Student: The target is a bacterial addiction module antidote protein of the HigA family: MLRTKRLPNIHPGEVLREEFMQPLGLSSYRLAKELHVTQPRVNDLVLEKRGVTADMALRLGTYFATGPEFWMNLQQAFELEEAQRAAGTSVSKIRPRDSQKAGQALRPPL

The starting design is a 63-residue minibinder: DEEEEEEEELSSLRRQLQIWVNMYNSFSEAAKRNGGDSPFYEERLESFMKKMEELMKEMEEAQ

Predicted structure:
């Protein structure tokens, strides 16, 4: 078996497609009608070509009764993981401000 | 090399597990607000839990 690095990132469109649309038998066309948006807008999300915007999160959250944060949190997690994968070790080289101030004696108690 | 990749694989599994845990918790709270007894809510929560169990098993095997 060739080496396995990381699982594929979880796109919100995958969750929408596999956990909501497929179990309910919803097409992109039907969902677009229910959300009052264009079919390409739903289809691009389902195909993982676009992310979830706040507007789409409100619509999805209302229709599926998840609330909008369910979708925004998925989008946030996706973006952070993508950024982490792209950055490699470069972010870890940033020193937190408190570690740069270690040993500073300018914080006496009052 | 092999040790670094095993640590990255485990770290990736932990991050994905956390995403599924967050989805479960968020959806569970939404279900409570909306009456919570629809088969759809129950089926989705069960699907999320099954994903969490699968990831936990993979994490055990990766250790």

Where do they meet?

Tutor: The binder's two helices lie against the target's N-terminal loop, a helical stretch from V15 to L24, and the region from F64 to R85. All structures and outcomes here are computed, and none is measured in an assay.

Student: What does L13→S do, in the binder's first helix?

Tutor: The mutant is predicted to bind more weakly. Leucine rests against the target's L7, while the small, polar serine keeps no lasting contact. Losing that hydrophobic pairing probably costs more than a new salt bridge, from binder K51 to target E19, repays. The starting design stays the baseline.

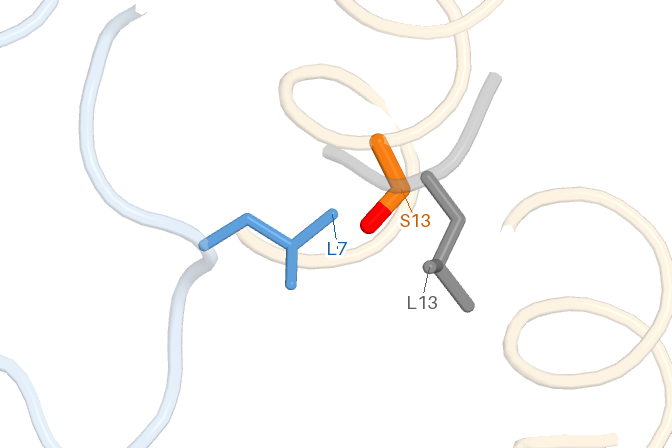
L13→S beside the target's L7, with the old side chain gray, the new one orange and target residues blue. Here and below, any dashes link polar atoms that lie close in one sampled model; some don't hold up in repeat predictions, and the text doesn't count them.

Student: And M23→L, S26→V, F40→L and L55→A together?

Tutor: This mutant scores below the baseline. L23 keeps the target's V15 and F70 but loses L74, and L40 lets go of F20 and L24. A55 loses a faint touch on L7, while V26 gains packing on T66 and F70. The binder also shifts, so no single change can be blamed.

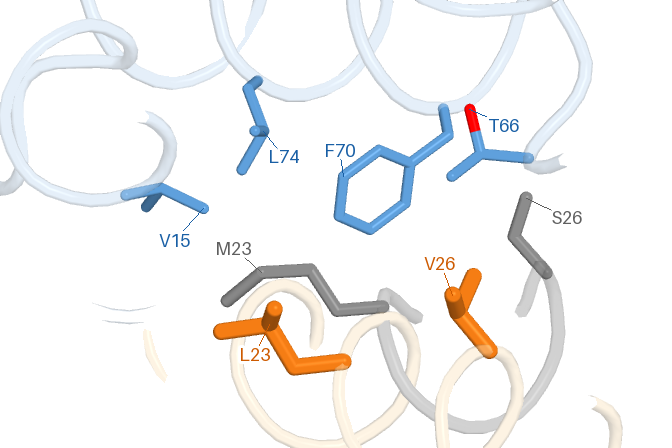
M23→L and S26→V with the target's V15, T66, F70 and L74.

Student: What about F27→L alone?

Tutor: It is predicted to bind more tightly, and becomes the baseline. Phenylalanine lies against the target's F20, T66 and F70, whereas leucine only grazes the last two. The contacts don't explain the gain, though a smaller side chain may ease crowding.

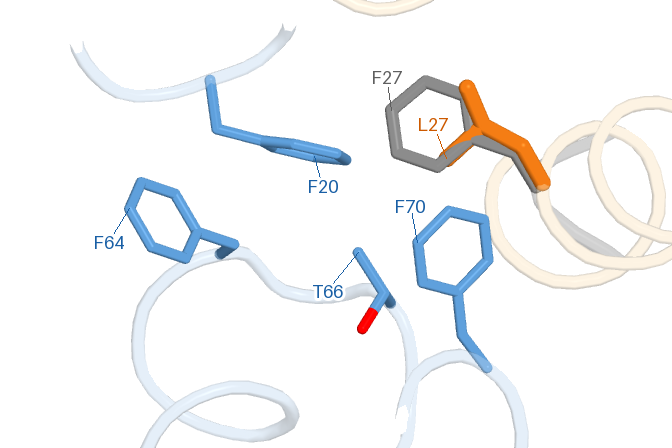
F27→L among the target's F20, F64, T66 and F70.

Student: How does E61→A fare, near the end of the second helix?

Tutor: It scores about level with the baseline and is not kept. Neither side chain holds a steady contact with the target here, which may be why removing the charge matters little.

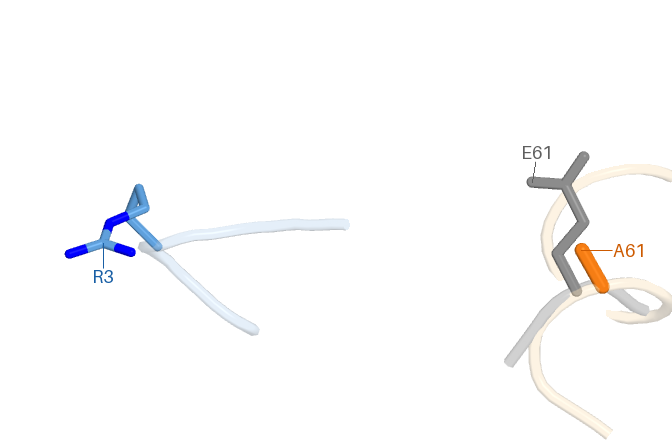
E61→A near the target's R3.

Student: Back in the first helix, what about Q16→R?

Tutor: Predicted binding is essentially unchanged, so Q16 stays. Like glutamine, arginine lies along the target's L7 and I10 and hydrogen-bonds to the backbone of P8. Both offer a long stem and a hydrogen-bond donor, and the added charge brings no evident benefit.

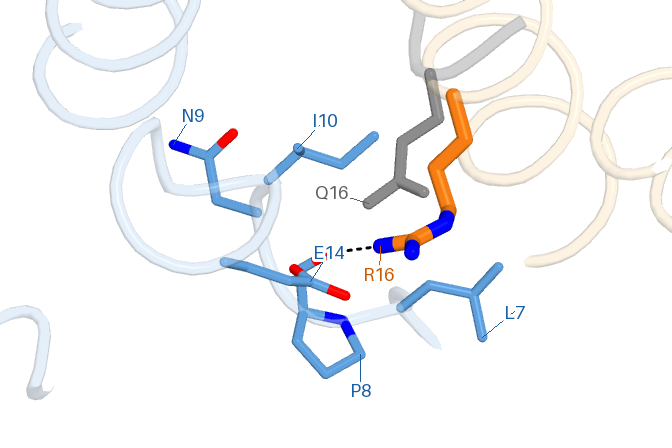
Q16→R with the target's L7, P8, N9, I10 and E14.

Student: Suppose S12→F, R15→E, W20→D and E58→D come together?

Tutor: That mutant is far less likely to bind, by the model, and cannot be placed reliably, so I can only reason from the old contacts. S12 sits against the target's R6, where a ring may crowd. R15 forms a salt bridge with the target's E81, which glutamate would tend to repel. W20 covers the target's hydrophobic I10, a poor partner for aspartate, while E58 only brushes L7.

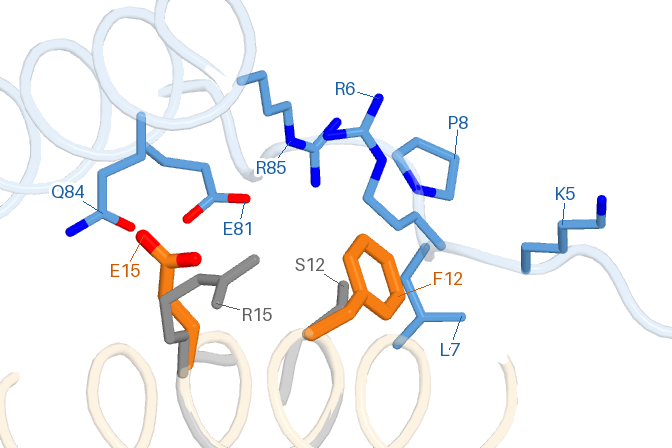
S12→F and R15→E, laid onto the baseline's pose, with the target's K5 to P8, E81, Q84 and R85.

Student: What happens with N34→Q?

Tutor: It is expected to bind about as well, and N34 stays. The longer amide loses the hydrogen bond to the backbone of the target's A65. The binder's Y41 gains one to the backbone of neighboring F64, perhaps compensating.

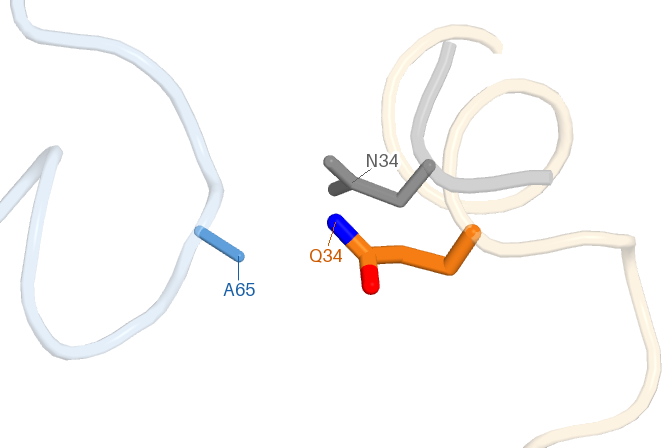
N34→Q beside the target's A65.

Student: And E9→W with R44→M?

Tutor: The pair scores about the same as the baseline and is set aside. E9 leans on the target's K5, while tryptophan spreads over R3, R6 and L7. In the second helix, methionine rests on the target's E19 and F20, but gives up arginine's salt bridge and backbone hydrogen bond to E19, and its contact with P23. A gain may be offsetting a loss.

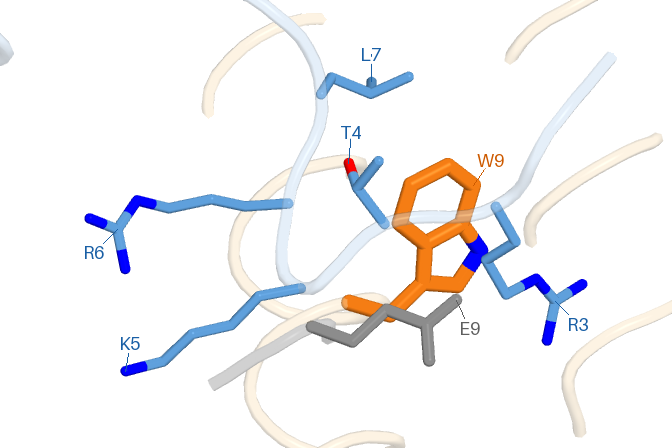
E9→W along the target's R3 to L7.

Student: What if R44→M comes with S26→A instead?

Tutor: Then the mutant is predicted to bind far more weakly. Position 26 just brushes the target's F70 either way, and M44 now keeps only F20. W9 may have cushioned the loss of arginine before, or alanine may do harm that the contacts don't show.

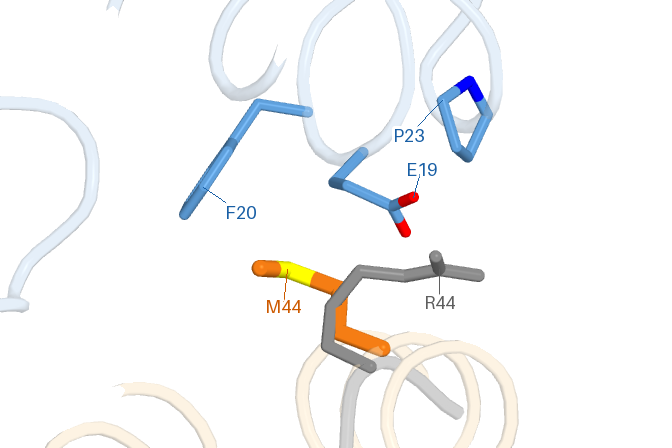
R44→M with the target's E19, F20 and P23.

Student: How about R15→H and W20→Y?

Tutor: There is no clear change in predicted binding, so neither is kept. Histidine trades the salt bridge with the target's E81 for packing against it, and tyrosine covers I10 as tryptophan does. That suggests the bridge is replaceable and a smaller aromatic ring can serve at 20.

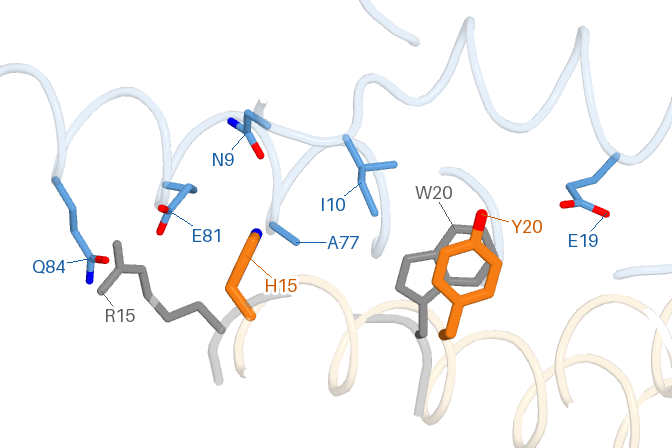
R15→H and W20→Y with the target's N9, I10, E19, A77, E81 and Q84.

Student: What do E9→L and Q16→H do?

Tutor: This mutant is expected to be a stronger binder, and is the new baseline. Leucine packs against the target's R3, and its backbone hydrogen-bonds to that of K5. Histidine preserves glutamine's contacts with L7, I10 and the P8 backbone. The contacts change more at position 9, but neither change is tested alone.

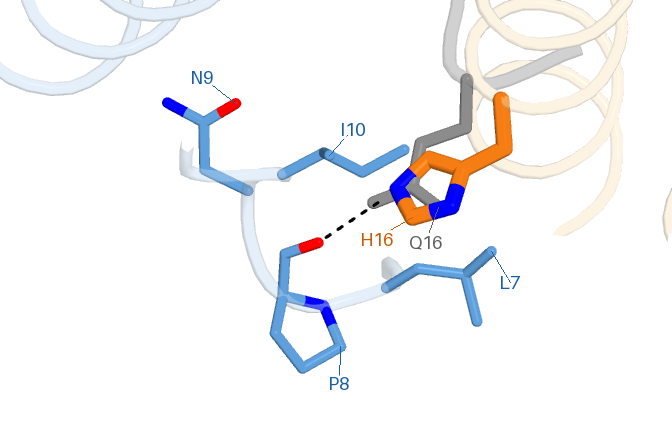
Q16→H beside the target's L7, P8, N9 and I10.

Student: From there, what about E5→Y, E8→R, A30→K and F48→Y?

Tutor: The mutant scores far below the baseline. Y5 extends from the target's K5 to R3 and T4, and K30 stays on T66. R8 loses light contact with K5 and R6, whose positive charge it shares. Y48 keeps the target's E19 but loses F20 and F70, perhaps because its hydroxyl suits that hydrophobic patch poorly. The binder's N34 also loses its hydrogen bond, so the cause is uncertain.

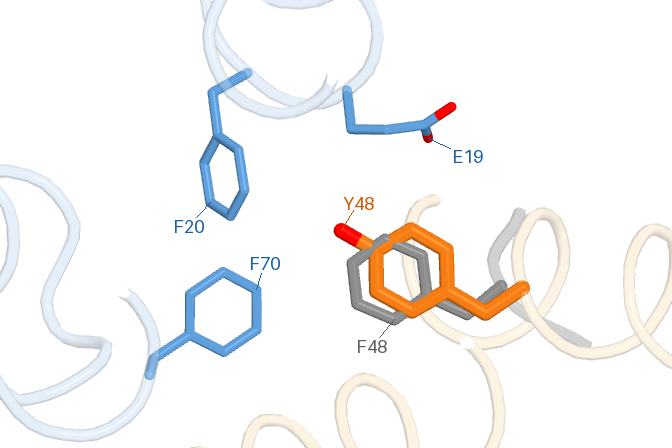
F48→Y with the target's E19, F20 and F70.

Student: And E8→A, L13→A, R33→A and N34→G?

Tutor: It is expected to be a much weaker binder. A8 skims the target's K5 and R6 as before, but A13 hardly reaches L7. A33 loses a light touch on T66 and G67, and G34 loses the hydrogen bond to A65. Glycine may also loosen the helix, and these losses could add up.

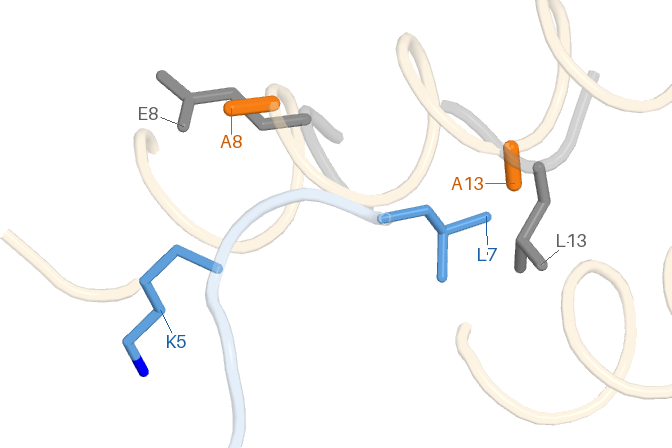
E8→A and L13→A near the target's K5 and L7.

Student: What comes of M23→H with R33→W?

Tutor: The mutant is less likely to bind, by the model. Methionine fits among the target's V15, F70 and L74, while histidine keeps only L74. A rigid, polar ring plausibly suits this greasy pocket less well than a flexible chain. However, W33 also finds no lasting partner, and the binder's H16 loses its hydrogen bond to P8.

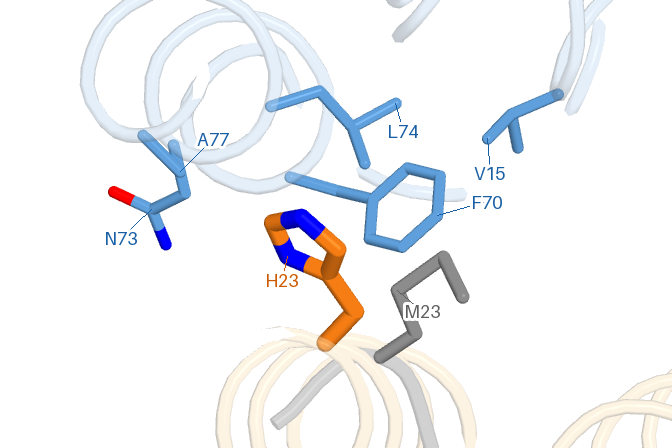
M23→H among the target's V15, F70, N73, L74 and A77.

Student: How about E8→M, L9→N, M23→K and R44→K?

Tutor: Binding is predicted to be far weaker, with no trustworthy placement on the target. K23 would put a charge into that same hydrophobic pocket, and K44 may not reproduce arginine's bonds to the target's E19. Asparagine at 9 offers less hydrophobic surface to the target's R3, and M8 removes an acid near K5 and R6. Any of these could contribute.

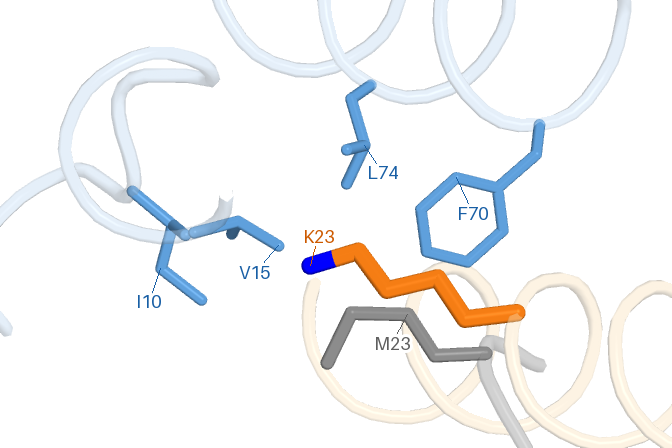
M23→K with the target's I10, V15, F70 and L74.

Student: And L9→I, L13→I, R15→Y and S26→T?

Tutor: This mutant scores above the baseline and replaces it. I9 lies along the target's R3, T4 and K5, though I13 only grazes L7. Y15 gives up the salt bridge to the target's E81, but retains packing there and hydrogen bonds to N9 and the A77 backbone. T26 presses on E69 and F70, which serine hardly does, and the binder's R33 gains a salt bridge to E69. Better packing may explain the gain, but the credit belongs to the group.

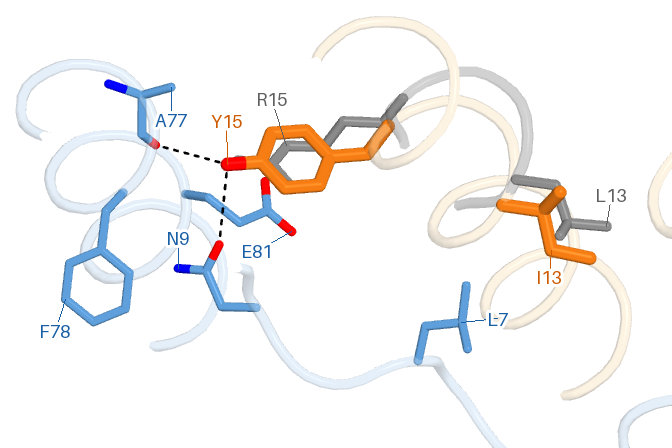
R15→Y and L13→I with the target's L7, N9, A77, F78 and E81.

Student: What about R44→Q and L55→F?

Tutor: The mutant is predicted to bind much more weakly, and no dependable pose emerges. Neutral glutamine cannot keep the salt bridge to the target's E19. L55 only brushes the target's L7, and a bulkier ring might disturb the fit there, so either change could be responsible.

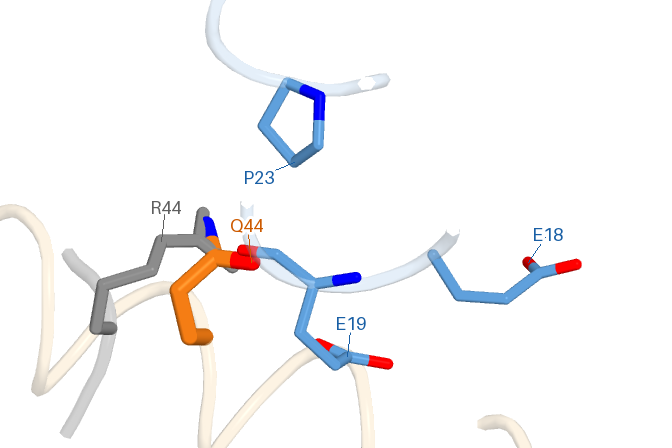
R44→Q near the target's E18, E19 and P23.

Student: Which design comes out best overall?

Tutor: The one carrying E9→I, L13→I, R15→Y, Q16→H, S26→T and F27→L, which scores far above the start and has a confidently modelled interface: DEEEEEEEILSSIRYHLQIWVNMYNTLSEAAKRNGGDSPFYEERLESFMKKMEELMKEMEEAQ

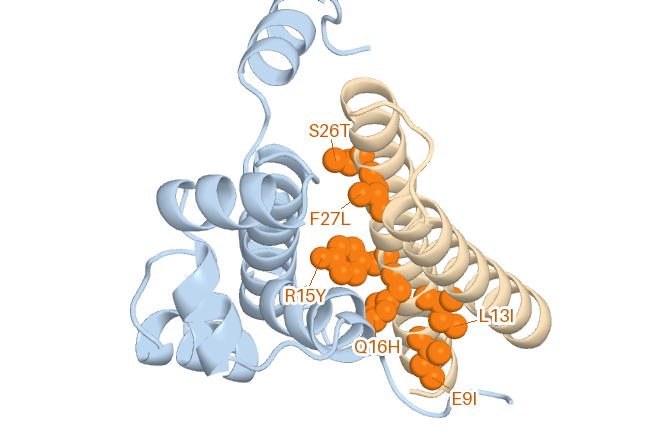
The final complex, with the target pale blue, the binder pale orange and side chains that differ from the start as orange spheres.

Student: So what does this target want from a binder?

Tutor: The predictions favor a hydrophobic center: M23 against the target's V15, F70 and L74, with F40 and F48 covering F20. Beside these, they prefer leucine to phenylalanine at 27, and the best design has threonine at 26.

Along the target's N-terminal loop, they favor branched hydrophobic side chains at binder positions 9 and 13, a donor at 16 for the P8 backbone, and an aromatic ring at 20. Tyrosine at 15 meets the target's E81 without needing a charge. At the polar edges, the best design keeps R44 paired with the target's E19, R33 with E69, and N34 and Y41 bonded to the A65 backbone.

They disfavor serine at 13. With less certainty, since these changes come in groups, they also argue against polar or charged residues at 23, acids at 15 and 20, smaller side chains at 40, tyrosine at 48, and replacing R44.